Engineer: A loop glutamate, ringed by antibody arginines, marks this site on riboflavin synthase. The target sequence is: MFTGIIEEKGKIVSISRAKIQKITIRSDLEVQKGDSIAIQGICFTITEMAKSGFTVDVMRQTRGVTTLNQWRVGDYVNLERSLRISDRLGGHIMLGHVDEAGKLVRIKSNEYFFRMKSGNRPYVVPKGSVGINGVSLTIASIANTVFSVSLIPHTLNNTTLGLLRTGVLVNIEYDYLVKVLRKL

The starting antibody Fv is: VH: EVQLVESGGGLVQPGGSLRLSCAASGFTIIGEVIHWVRQAPGKGLEWVARIDLSRKFTRYADSVKGRFTISADTSKNTAYLQMNSLRAEDTAVYYCARTGPQGYGARYIFHYWGQGTLVTVSS VL: DIQMTQSPSSLSASVGDRVTITCRASQDDNLFYPNPVAWYQQKPGKAPKLLIYWAYALRSGVPSRFSGSGSGTDFTLTISSLQPEDFATYYCQQFRRRPLTFGQGTKVEIK

Modelled complex:
């Protein structure tokens, strides 16, 4: 379980081509084999320790739902370790279970507009929460299948959201509480 | 109110041992990262060690690795620095420090400091 | 290890002066971690006190005359109008890479 408050930007240093794809991240986070970690909002389990980071295994279905197929060696990624019992919830509850890869369709000043699948529209509410590449954000506006968030300089400087350009895909996780309430 | 109170400093001969205590109040050490930072007389600050109880990590500066051990007793809400094989260059005021809230590299930013305890290693 | 070099090592100034202290990291391993520096104030016989983190974020309760700036390897602490209580030693600290390292300090003295 995660909060959407990024601890560090890591760097992809290798992506293997095997039956089970392995991705090695350069990071100074203190982690160990078996820990859960969110990488660009995707929950992984650490399978190996590396000299200056860690390695995760990639499941096939993760590629189909996320931006994973676009990741390249040298890319920066948002990192968050799983919550501790005593951690404060600085953002909102995030599972690291990406719902879709959405597209950044427009930037206007500090406001970033993302297109979502129409089937996911019920999970987006004004002033509600959303996870973008693992970052907890507040929804500013919604029109049809496009919602926006306002990004302040601190968020742009300290996450990979500052690297986004129009036309790129991002990992979107909709608010778990809204998803639960919709099933009641 | 967050408070850290160090104790156990004193005069010790080279090769000797000393145990420092850092009594915490106003928070539970289980949820935090506790550090030791030292300052030799007239000199700057040097990071010594850290402990994260919830994630079960301890880390040490190369200058003290193998000689110093950081630990904690959660029932007493107290962290410890066991210092063995002490050398003259270990003479310093020893501070315990706590990081701030989670996120944004916060585990390395020292929001709270104790008053310090002096360790003098001299024959 | 990243070494932090402060400049100057000491300075003398009068109340009301603008004071600038710089801190240089020995290396920068990318441009996307611009804010890996904290600044501390230490008065004689006292513990250090956090002033600024993330290079330019003021800790709550720190006067607005303090400001921080910089990116990459070069960082600056500025006191826009020096007050009597600001005579102290100032340390920068990097938290980009382990081990954590501090600058050697800058002593600000009354002229």
């Amino acid at each position: 379980m995660f909060t959407g408050i990024i601890e560090e930007k890591g760097k992809i240093v290798s992506i293997s081509r095997a039956k089970i794809q392995k991705i090695t991240i350069r990071s100074d986070l203190e982690v160990q084999k078996g820990d859960s970690i969110a990488i660009q909002g995707i929950c992984f389990t650490i399978t190996e320790m590396a000299k200056s980071g860690f390695t995760v295994d990639v499941m096939r279905q993760t590629r189909g739902v996320t931006t994973l197929n676009q990741w390249r060696v040298g890319d920066y990624v948002n990192l968050e370790r799983s919550l501790r019992i005593s951690d404060r919830l600085g953002g909102h509850i995030m599972l690291g279970h990406v719902d879709e890869a959405g597209k950044l369709v427009r930037i206007k000043s500090n406001e970033y507009f993302f297109r979502m699948k129409s089937g996911n529209r019920p999970y987006v509410v004004p002033k509600g929460s959303v996870g973008i590449n693992g970052v907890s954000l507040t929804i500013a506006s919604i029109a049809n299948t496009v919602f926006s968030v306002s990004l302040i300089p601190h968020t742009l400087n300290n996450t990979t959201l500052g690297l986004l350009r129009t036309g790129v895909l991002v990992n979107i996780e909709y608010d778990y509480l809204v998803k639960v309430l919709r099933k009641l | 109110e967050v408070q850290l109170v160090e104790s156990g400093g004193g005069l010790v001969q080279p090769g000797g041992s000393l145990r420092l205590s850092c009594a915490a109040s106003g928070f539970t050490i289980i949820g935090e990262v506790i550090h030791w930072v030292r300052q030799a007389p007239g000199k700057g600050l040097e990071w010594v060690a850290r402990i994260d109880l919830s994630r079960k990590f301890t880390r040490y500066a190369d200058s003290v690795k193998g000689r110093f051990t950081i630990s904690a007793d959660t029932s007493k809400n107290t962290a410890y620095l066991q210092m063995n094989s002490l050398r003259a260059e270990d003479t310093a005021v020893y501070y315990c420090a706590r990081t701030g809230p989670q996120g944004y590299g916060a585990r390395y930013i020292f929001h709270y400091w104790g008053q310090g305890t002096l360790v003098t290693v001299s024959s | 290890d990243i070494q932090m070099t402060q400049s100057p090592s000491s300075l003398s100034a009068s109340v009301g002066d603008r004071v600038t202290i710089t801190c240089r990291a020995s290396q920068d391993d990318n441009l996307f971690y611009p804010n890996p520096v904290a600044w501390y104030q230490q008065k004689p016989g006292k513990a250090p006190k956090l002033l600024i983190y993330w290079a330019y974020a003021l800790r709550s309760g720190v006067p607005s005359r303090f400001s921080g700036s910089g990116s990459g390897t070069d960082f600056t602490l500025t006191i826009s109008s020096l007050q009597p209580e600001d005579f102290a030693t100032y340390y920068c600290q990097q938290f980009r890479r382990r081990p954590l390292t501090f600058g050697q300090g800058t002593k600000v003295e009354i002229k």

Analyst: That glutamate is E30. Target residues have no prefix, H: and L: mark the binder's heavy and light chains, and numbering runs sequentially along each chain. Every structure and outcome here is a computed prediction, with no binding measurement behind it.

Engineer: The best design so far is our baseline. What do H:Q102R in CDR-H3 and L:Y33H in CDR-L1 do to it?

Analyst: They are predicted to be advantageous, and this mutant becomes the baseline. H:Q102 hydrogen-bonds to the R88 backbone, whereas arginine bonds to the R81 backbone and forms salt bridges with E7, E80 and D87. L:H33 gives up tyrosine's contacts with K9 and grazes N157 and N158. Matching an acidic cluster with a positive charge plausibly helps, though neither replacement is tested alone.

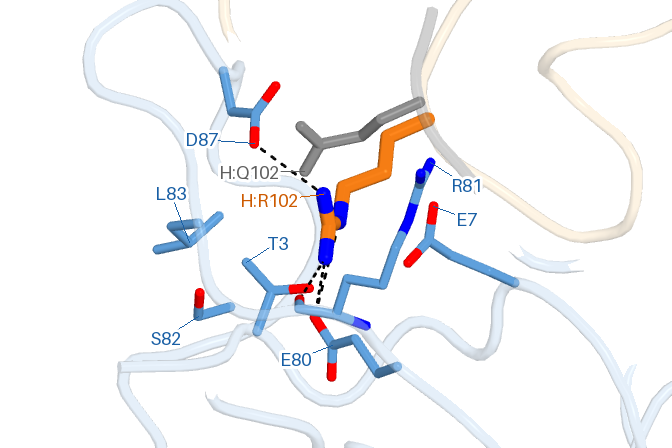
H:Q102R near E7, E80, R81 and D87, with the old side chain gray, the new one orange and target residues blue. Each close-up shows one of several predicted models, with close polar atoms joined by dashes; the text goes by what most predictions agree on, which may be fewer bonds.

Engineer: What about H:R59E with L:W54Q?

Analyst: The pair is predicted to be damaging. In CDR-H2, H:R59 loses its salt bridge to E30, and glutamate finds no stable partner. In CDR-L2, tryptophan's packing against H154 becomes a glutamine hydrogen bond. Either the reversed charge or the lost ring could be responsible.

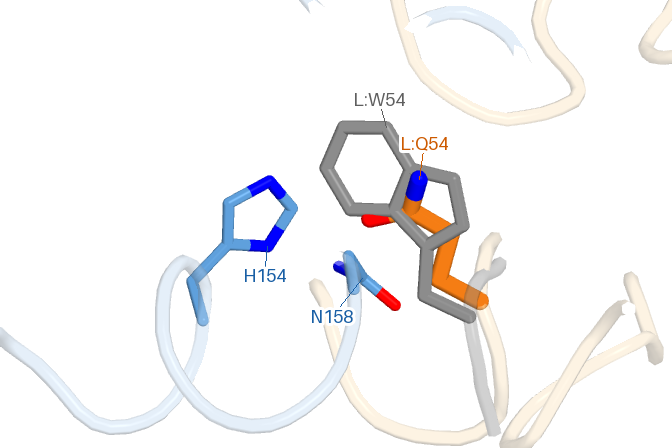
L:W54Q beside H154 and N158.

Engineer: And L:N30Y with the reversion L:H33Y?

Analyst: The prediction is that they are damaging. L:Y30 loses asparagine's faint touch on Y76, while L:Y33 rests against E8 instead of grazing N157 and N158. These contacts do not explain the decline.

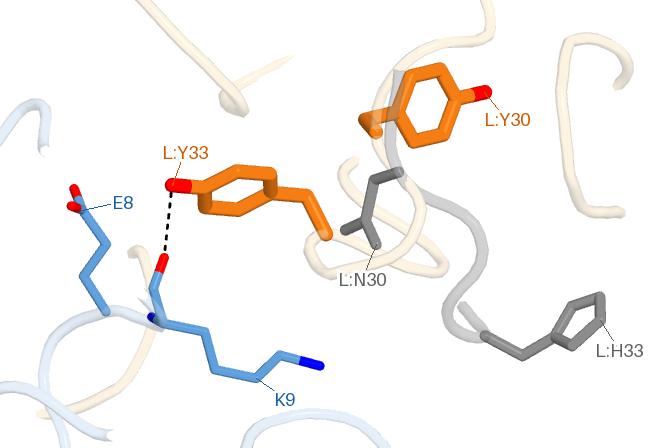
L:H33Y and L:N30Y with E8 and K9, the old binder superimposed on the new pose.

Engineer: How do H:P101F, H:R102E and L:Y56F fare?

Analyst: They are predicted to be severely damaging. H:E102 loses all of arginine's contacts, and nearby H:Y104 loses its backbone bond to I6. Removing the L:Y56 hydroxyl removes a hydrogen bond to H154, while neither H:P101 nor H:F101 holds the target. Repulsion from the acidic cluster is a likely contributor.

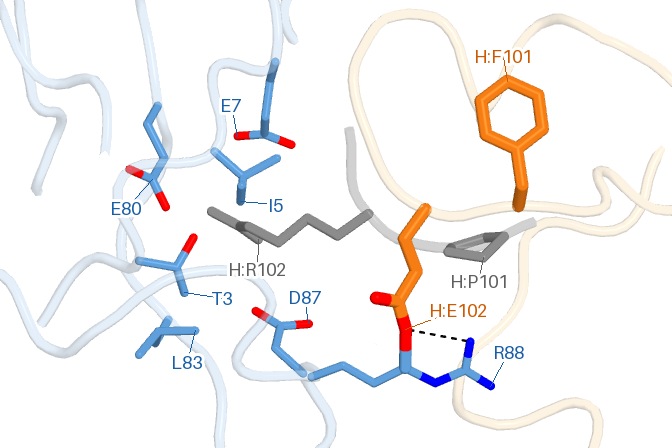
H:R102E and H:P101F with E7, E80, D87 and R88.

Engineer: Suppose the mutant carries H:S54T, H:R55N and H:G103E.

Analyst: That is predicted to be very damaging. In the baseline, H:S54 lies against R84, H:R55 lies along R81 and R84 and bonds to the S82 backbone, and H:G103 skims I5, I6 and E7. The mutant cannot be placed reliably, so its contacts cannot identify a cause.

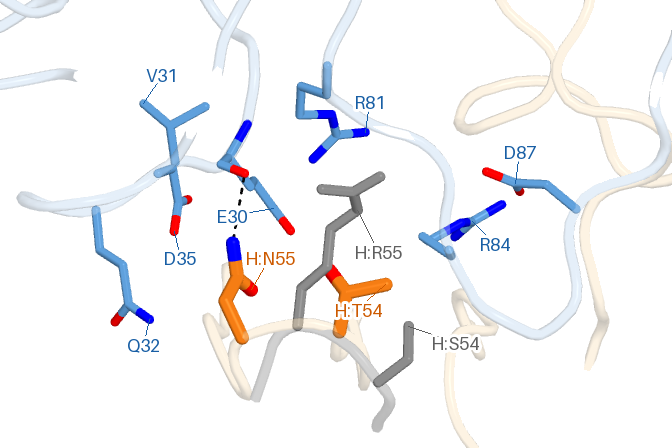
H:R55N and H:S54T with R81, R84 and D87.

Engineer: What comes of H:D52E and L:L31D?

Analyst: Together they are predicted to be advantageous, and both join the baseline. H:D52 has no lasting contact, but the longer glutamate reaches R81 for a salt bridge. Where L:L31 only brushes Y76, aspartate packs against it and pairs with K11 and R26. Both acids appear to complement basic patches. H:I30 also gains packing with S86, and L:W54 with N158.

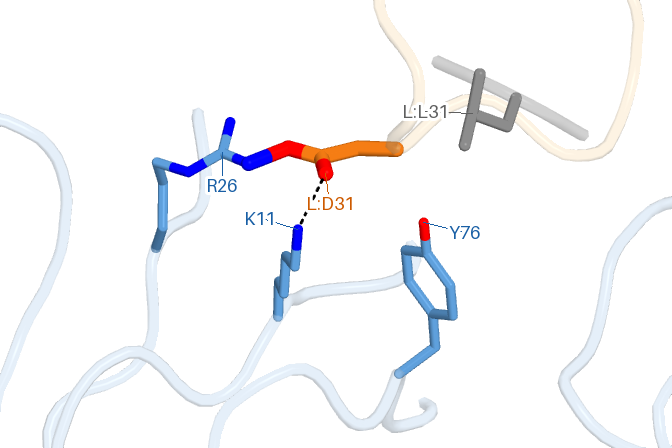
L:L31D with K11, R26 and Y76, the old binder superimposed on the new pose.

Engineer: And H:I30N with L:R98L?

Analyst: These are predicted to be tolerated, with no real change, so the baseline stays. H:N30 keeps only a trace of the S86 contact. In CDR-L3, leucine loses arginine's contacts with D28 and its salt bridge to E30. Other arginines around E30 may make that bridge dispensable.

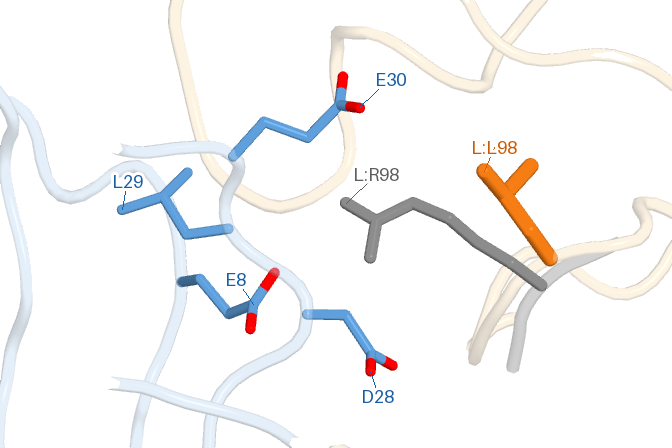
L:R98L near D28, L29 and E30.

Engineer: What happens with H:F57H and L:H33M?

Analyst: This mutant is predicted to be damaging. H:H57 lies against E30 and V31 just as phenylalanine does, but L:M33 loses histidine's packing on K9. The H:E32 bridge to R88 and the L:W54 contact with N158 also disappear. The cost may lie in these losses or in the smaller, more polar ring of H:H57.

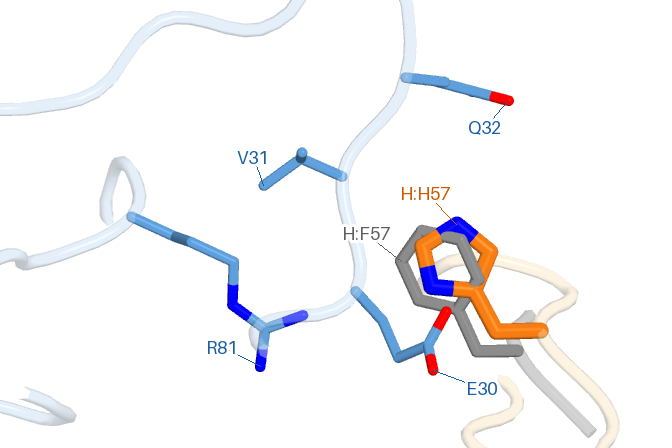
H:F57H with E30, V31, Q32 and R81.

Engineer: How about H:G31S, H:E32Y and L:R97W?

Analyst: The trio is predicted to be advantageous and is carried forward. L:R97 pairs with D28 but sits near the like charge of R26, whereas tryptophan spreads over R26, S27, D28 and S52. In CDR-H1, H:S31 turns a faint touch into a bond to the S86 backbone, and H:Y32 trades a salt bridge with R88 for packing and a hydrogen bond. Broader packing and less repulsion may both contribute.

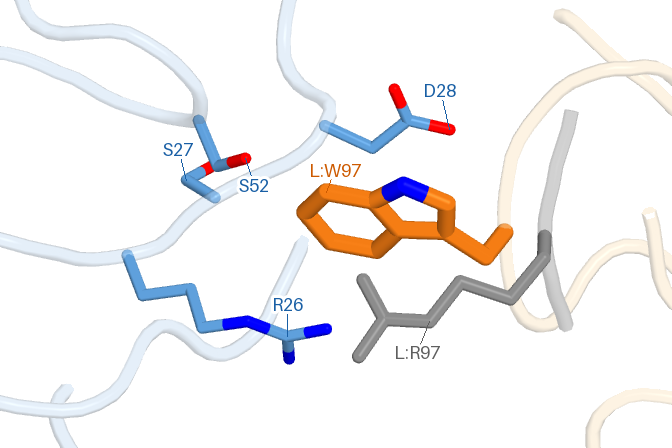
L:R97W with R26, S27, D28 and S52.

Engineer: What of H:R107Y with L:P36K?

Analyst: An advantageous result is predicted, and both enter the baseline. H:R107 bridges to E8 but lies near the positive R81. Tyrosine instead packs against E7 and hydrogen-bonds to it, while L:K36 takes over the E8 bridge from a position where proline has no stable contact. The replacements seem complementary, preserving a charge pair while easing repulsion.

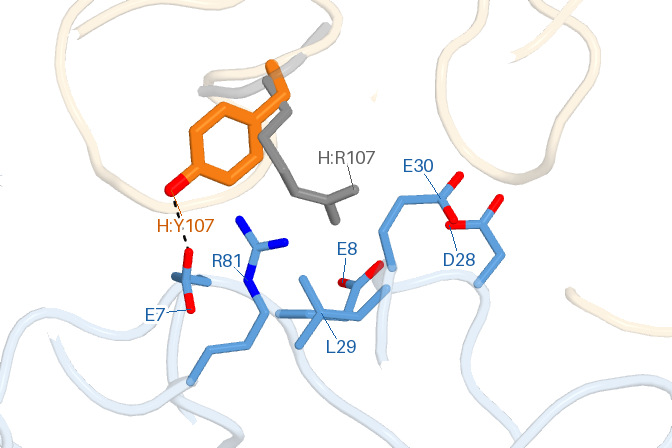
H:R107Y with E7, E8, L29 and R81.

Engineer: And H:R50G with H:Y108M?

Analyst: They are predicted to be tolerated, about level with the baseline, and are not kept. Glycine gives up arginine's packing and salt bridge with E30, but L:R98 gains packing there, perhaps compensating. H:M108, like the tyrosine, hardly reaches D28.

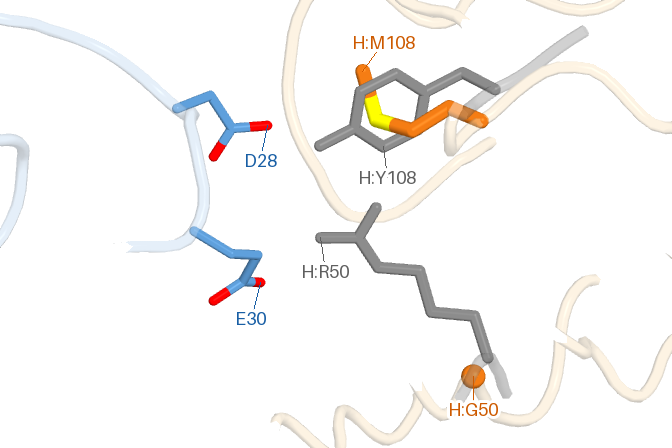
H:R50G and H:Y108M beside D28 and E30.

Engineer: What follows from H:R55A, H:R59E and H:Y107H?

Analyst: The combination is predicted to be severely damaging. It replaces the H:R55 side chain that meets R81, S82, R84 and D87, reverses a charge facing E30, and changes the ring on E7. No trustworthy pose emerges, so the blame cannot be divided.

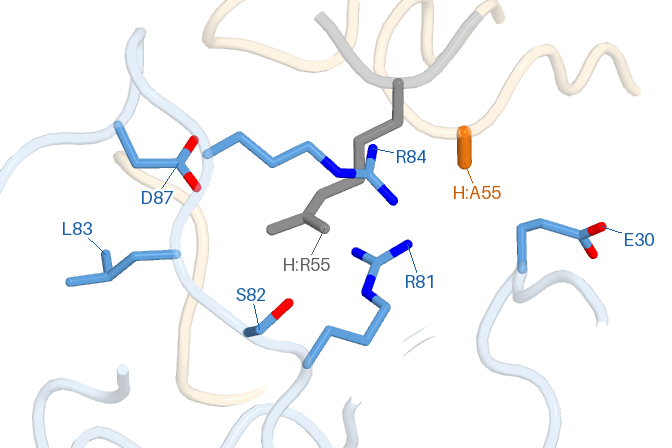
H:R55A with R81, S82, R84 and D87.

Engineer: How does H:G103E do alongside L:N30Y?

Analyst: That pairing is predicted to be damaging. Glutamate packs against I5, which glycine only skims, but H:R102 loses its bonds to R81 and D87, and H:Y107 its packing on E7. Neither L:N30 nor L:Y30 holds the target. The added acidic side chain may disturb CDR-H3.

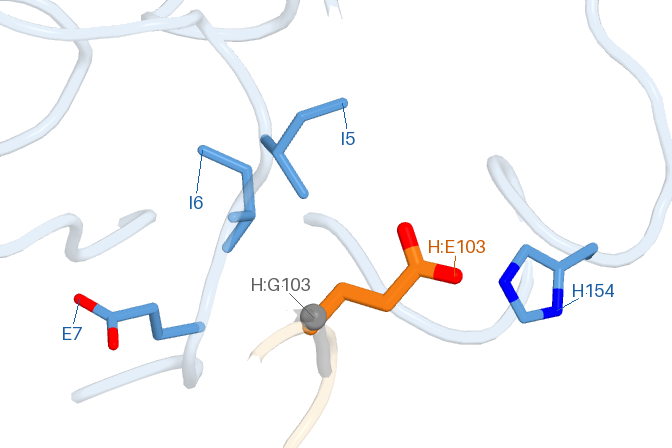
H:G103E with I5, I6, E7 and H154.

Engineer: What if the replacements are H:Y104H and H:Y107Q?

Analyst: Their predicted effect is damaging. H:H104 keeps the backbone bond to I6 and adds contact there, but no longer covers E8 and K9. H:Q107 merely grazes E7, and the L:K36 bridge to E8 goes. The larger tyrosine rings probably fit this stretch better.

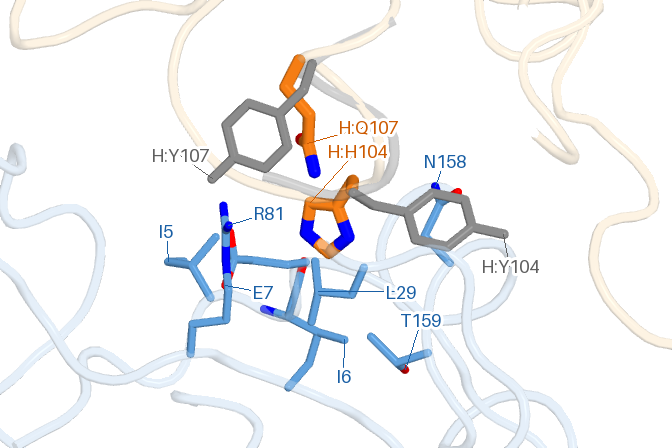
H:Y104H and H:Y107Q with I6, E7, R81 and N158.

Engineer: And H:R50Q with H:R55F?

Analyst: This is predicted to be highly damaging. H:Q50 loses the E30 salt bridge. H:F55 still lies against R81 and R84 but cannot make arginine's bonds to S82 and D87, and light-chain contacts with H154 and N158 are lost too. Since the mutant with H:R50G is tolerated, H:R55F is the likelier cause.

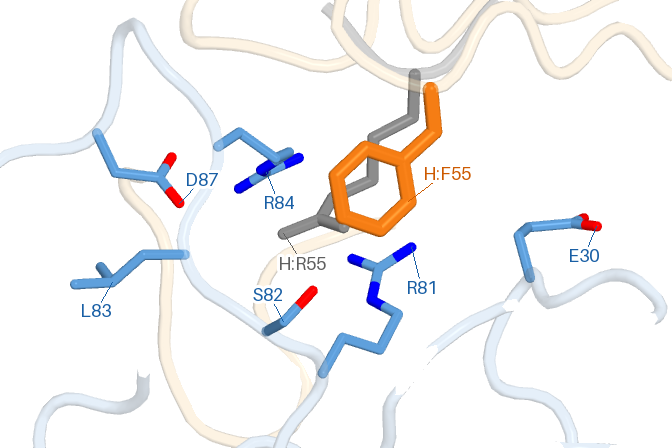
H:R55F with R81, S82, R84 and D87.

Engineer: What about H:R59G and H:Y108W?

Analyst: The mutant is predicted to be tolerated, essentially neutral, and the baseline stands. Glycine drops the E30 bridge, L:R98 again gains packing there, and H:W108 loses a marginal touch on D28. The damage in mutants with H:R59E therefore probably reflects the negative charge or the accompanying replacements more than the missing bridge.

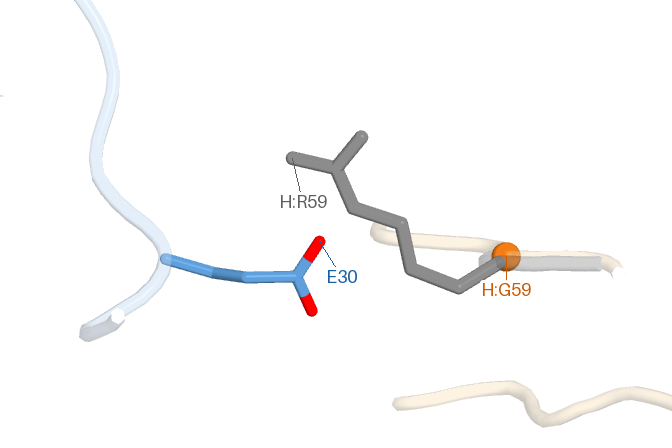
H:R59G beside E30.

Engineer: Which design comes out best overall?

Analyst: The baseline carrying H:G31S, H:E32Y, H:D52E, H:Q102R, H:R107Y, L:L31D, L:Y33H, L:P36K and L:R97W. It is predicted to be far better than the start, with a confidently modelled interface, although L:D31, H:S31 and H:Y32 no longer show steady contacts. Its sequence is: VH: EVQLVESGGGLVQPGGSLRLSCAASGFTIISYVIHWVRQAPGKGLEWVARIELSRKFTRYADSVKGRFTISADTSKNTAYLQMNSLRAEDTAVYYCARTGPRGYGAYYIFHYWGQGTLVTVSS VL: DIQMTQSPSSLSASVGDRVTITCRASQDDNDFHPNKVAWYQQKPGKAPKLLIYWAYALRSGVPSRFSGSGSGTDFTLTISSLQPEDFATYYCQQFRWRPLTFGQGTKVEIK

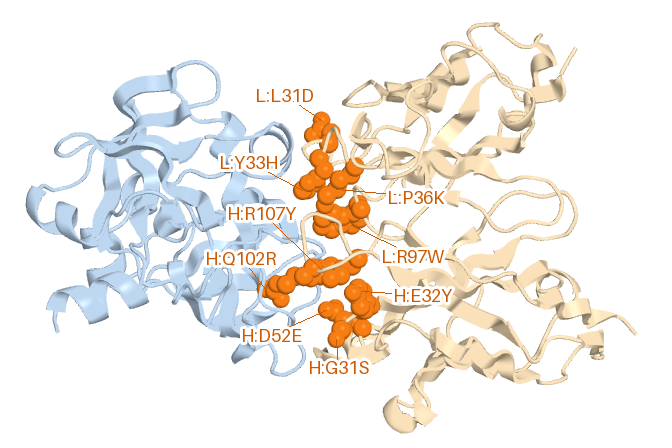
The final complex, with the target pale blue, the binder pale orange and side chains that differ from the start as orange spheres.

Engineer: So what does this target want from a binder?

Analyst: The predictions favor arginine at H:102, facing E7, E80 and D87, and at H:55, reaching S82 and D87. They favor backbone pairing of H:Y104 and H:G105 with I6 and E7, tyrosine rings at H:104 and H:107, and broad aromatic surfaces at L:97 over R26 to D28 and L:54 against H154. Opposite charges suit R81 and E8, supplied by H:E52 and L:K36. Because the replacements come in groups, these assignments are inferences.

Around E30, any one of H:R50, H:R59 and L:R98 appears expendable. The predictions argue against acids at H:59, H:102 or H:103, against shrinking H:Y104 and H:Y107 together, and against replacing H:R55, even with a ring that keeps its packing.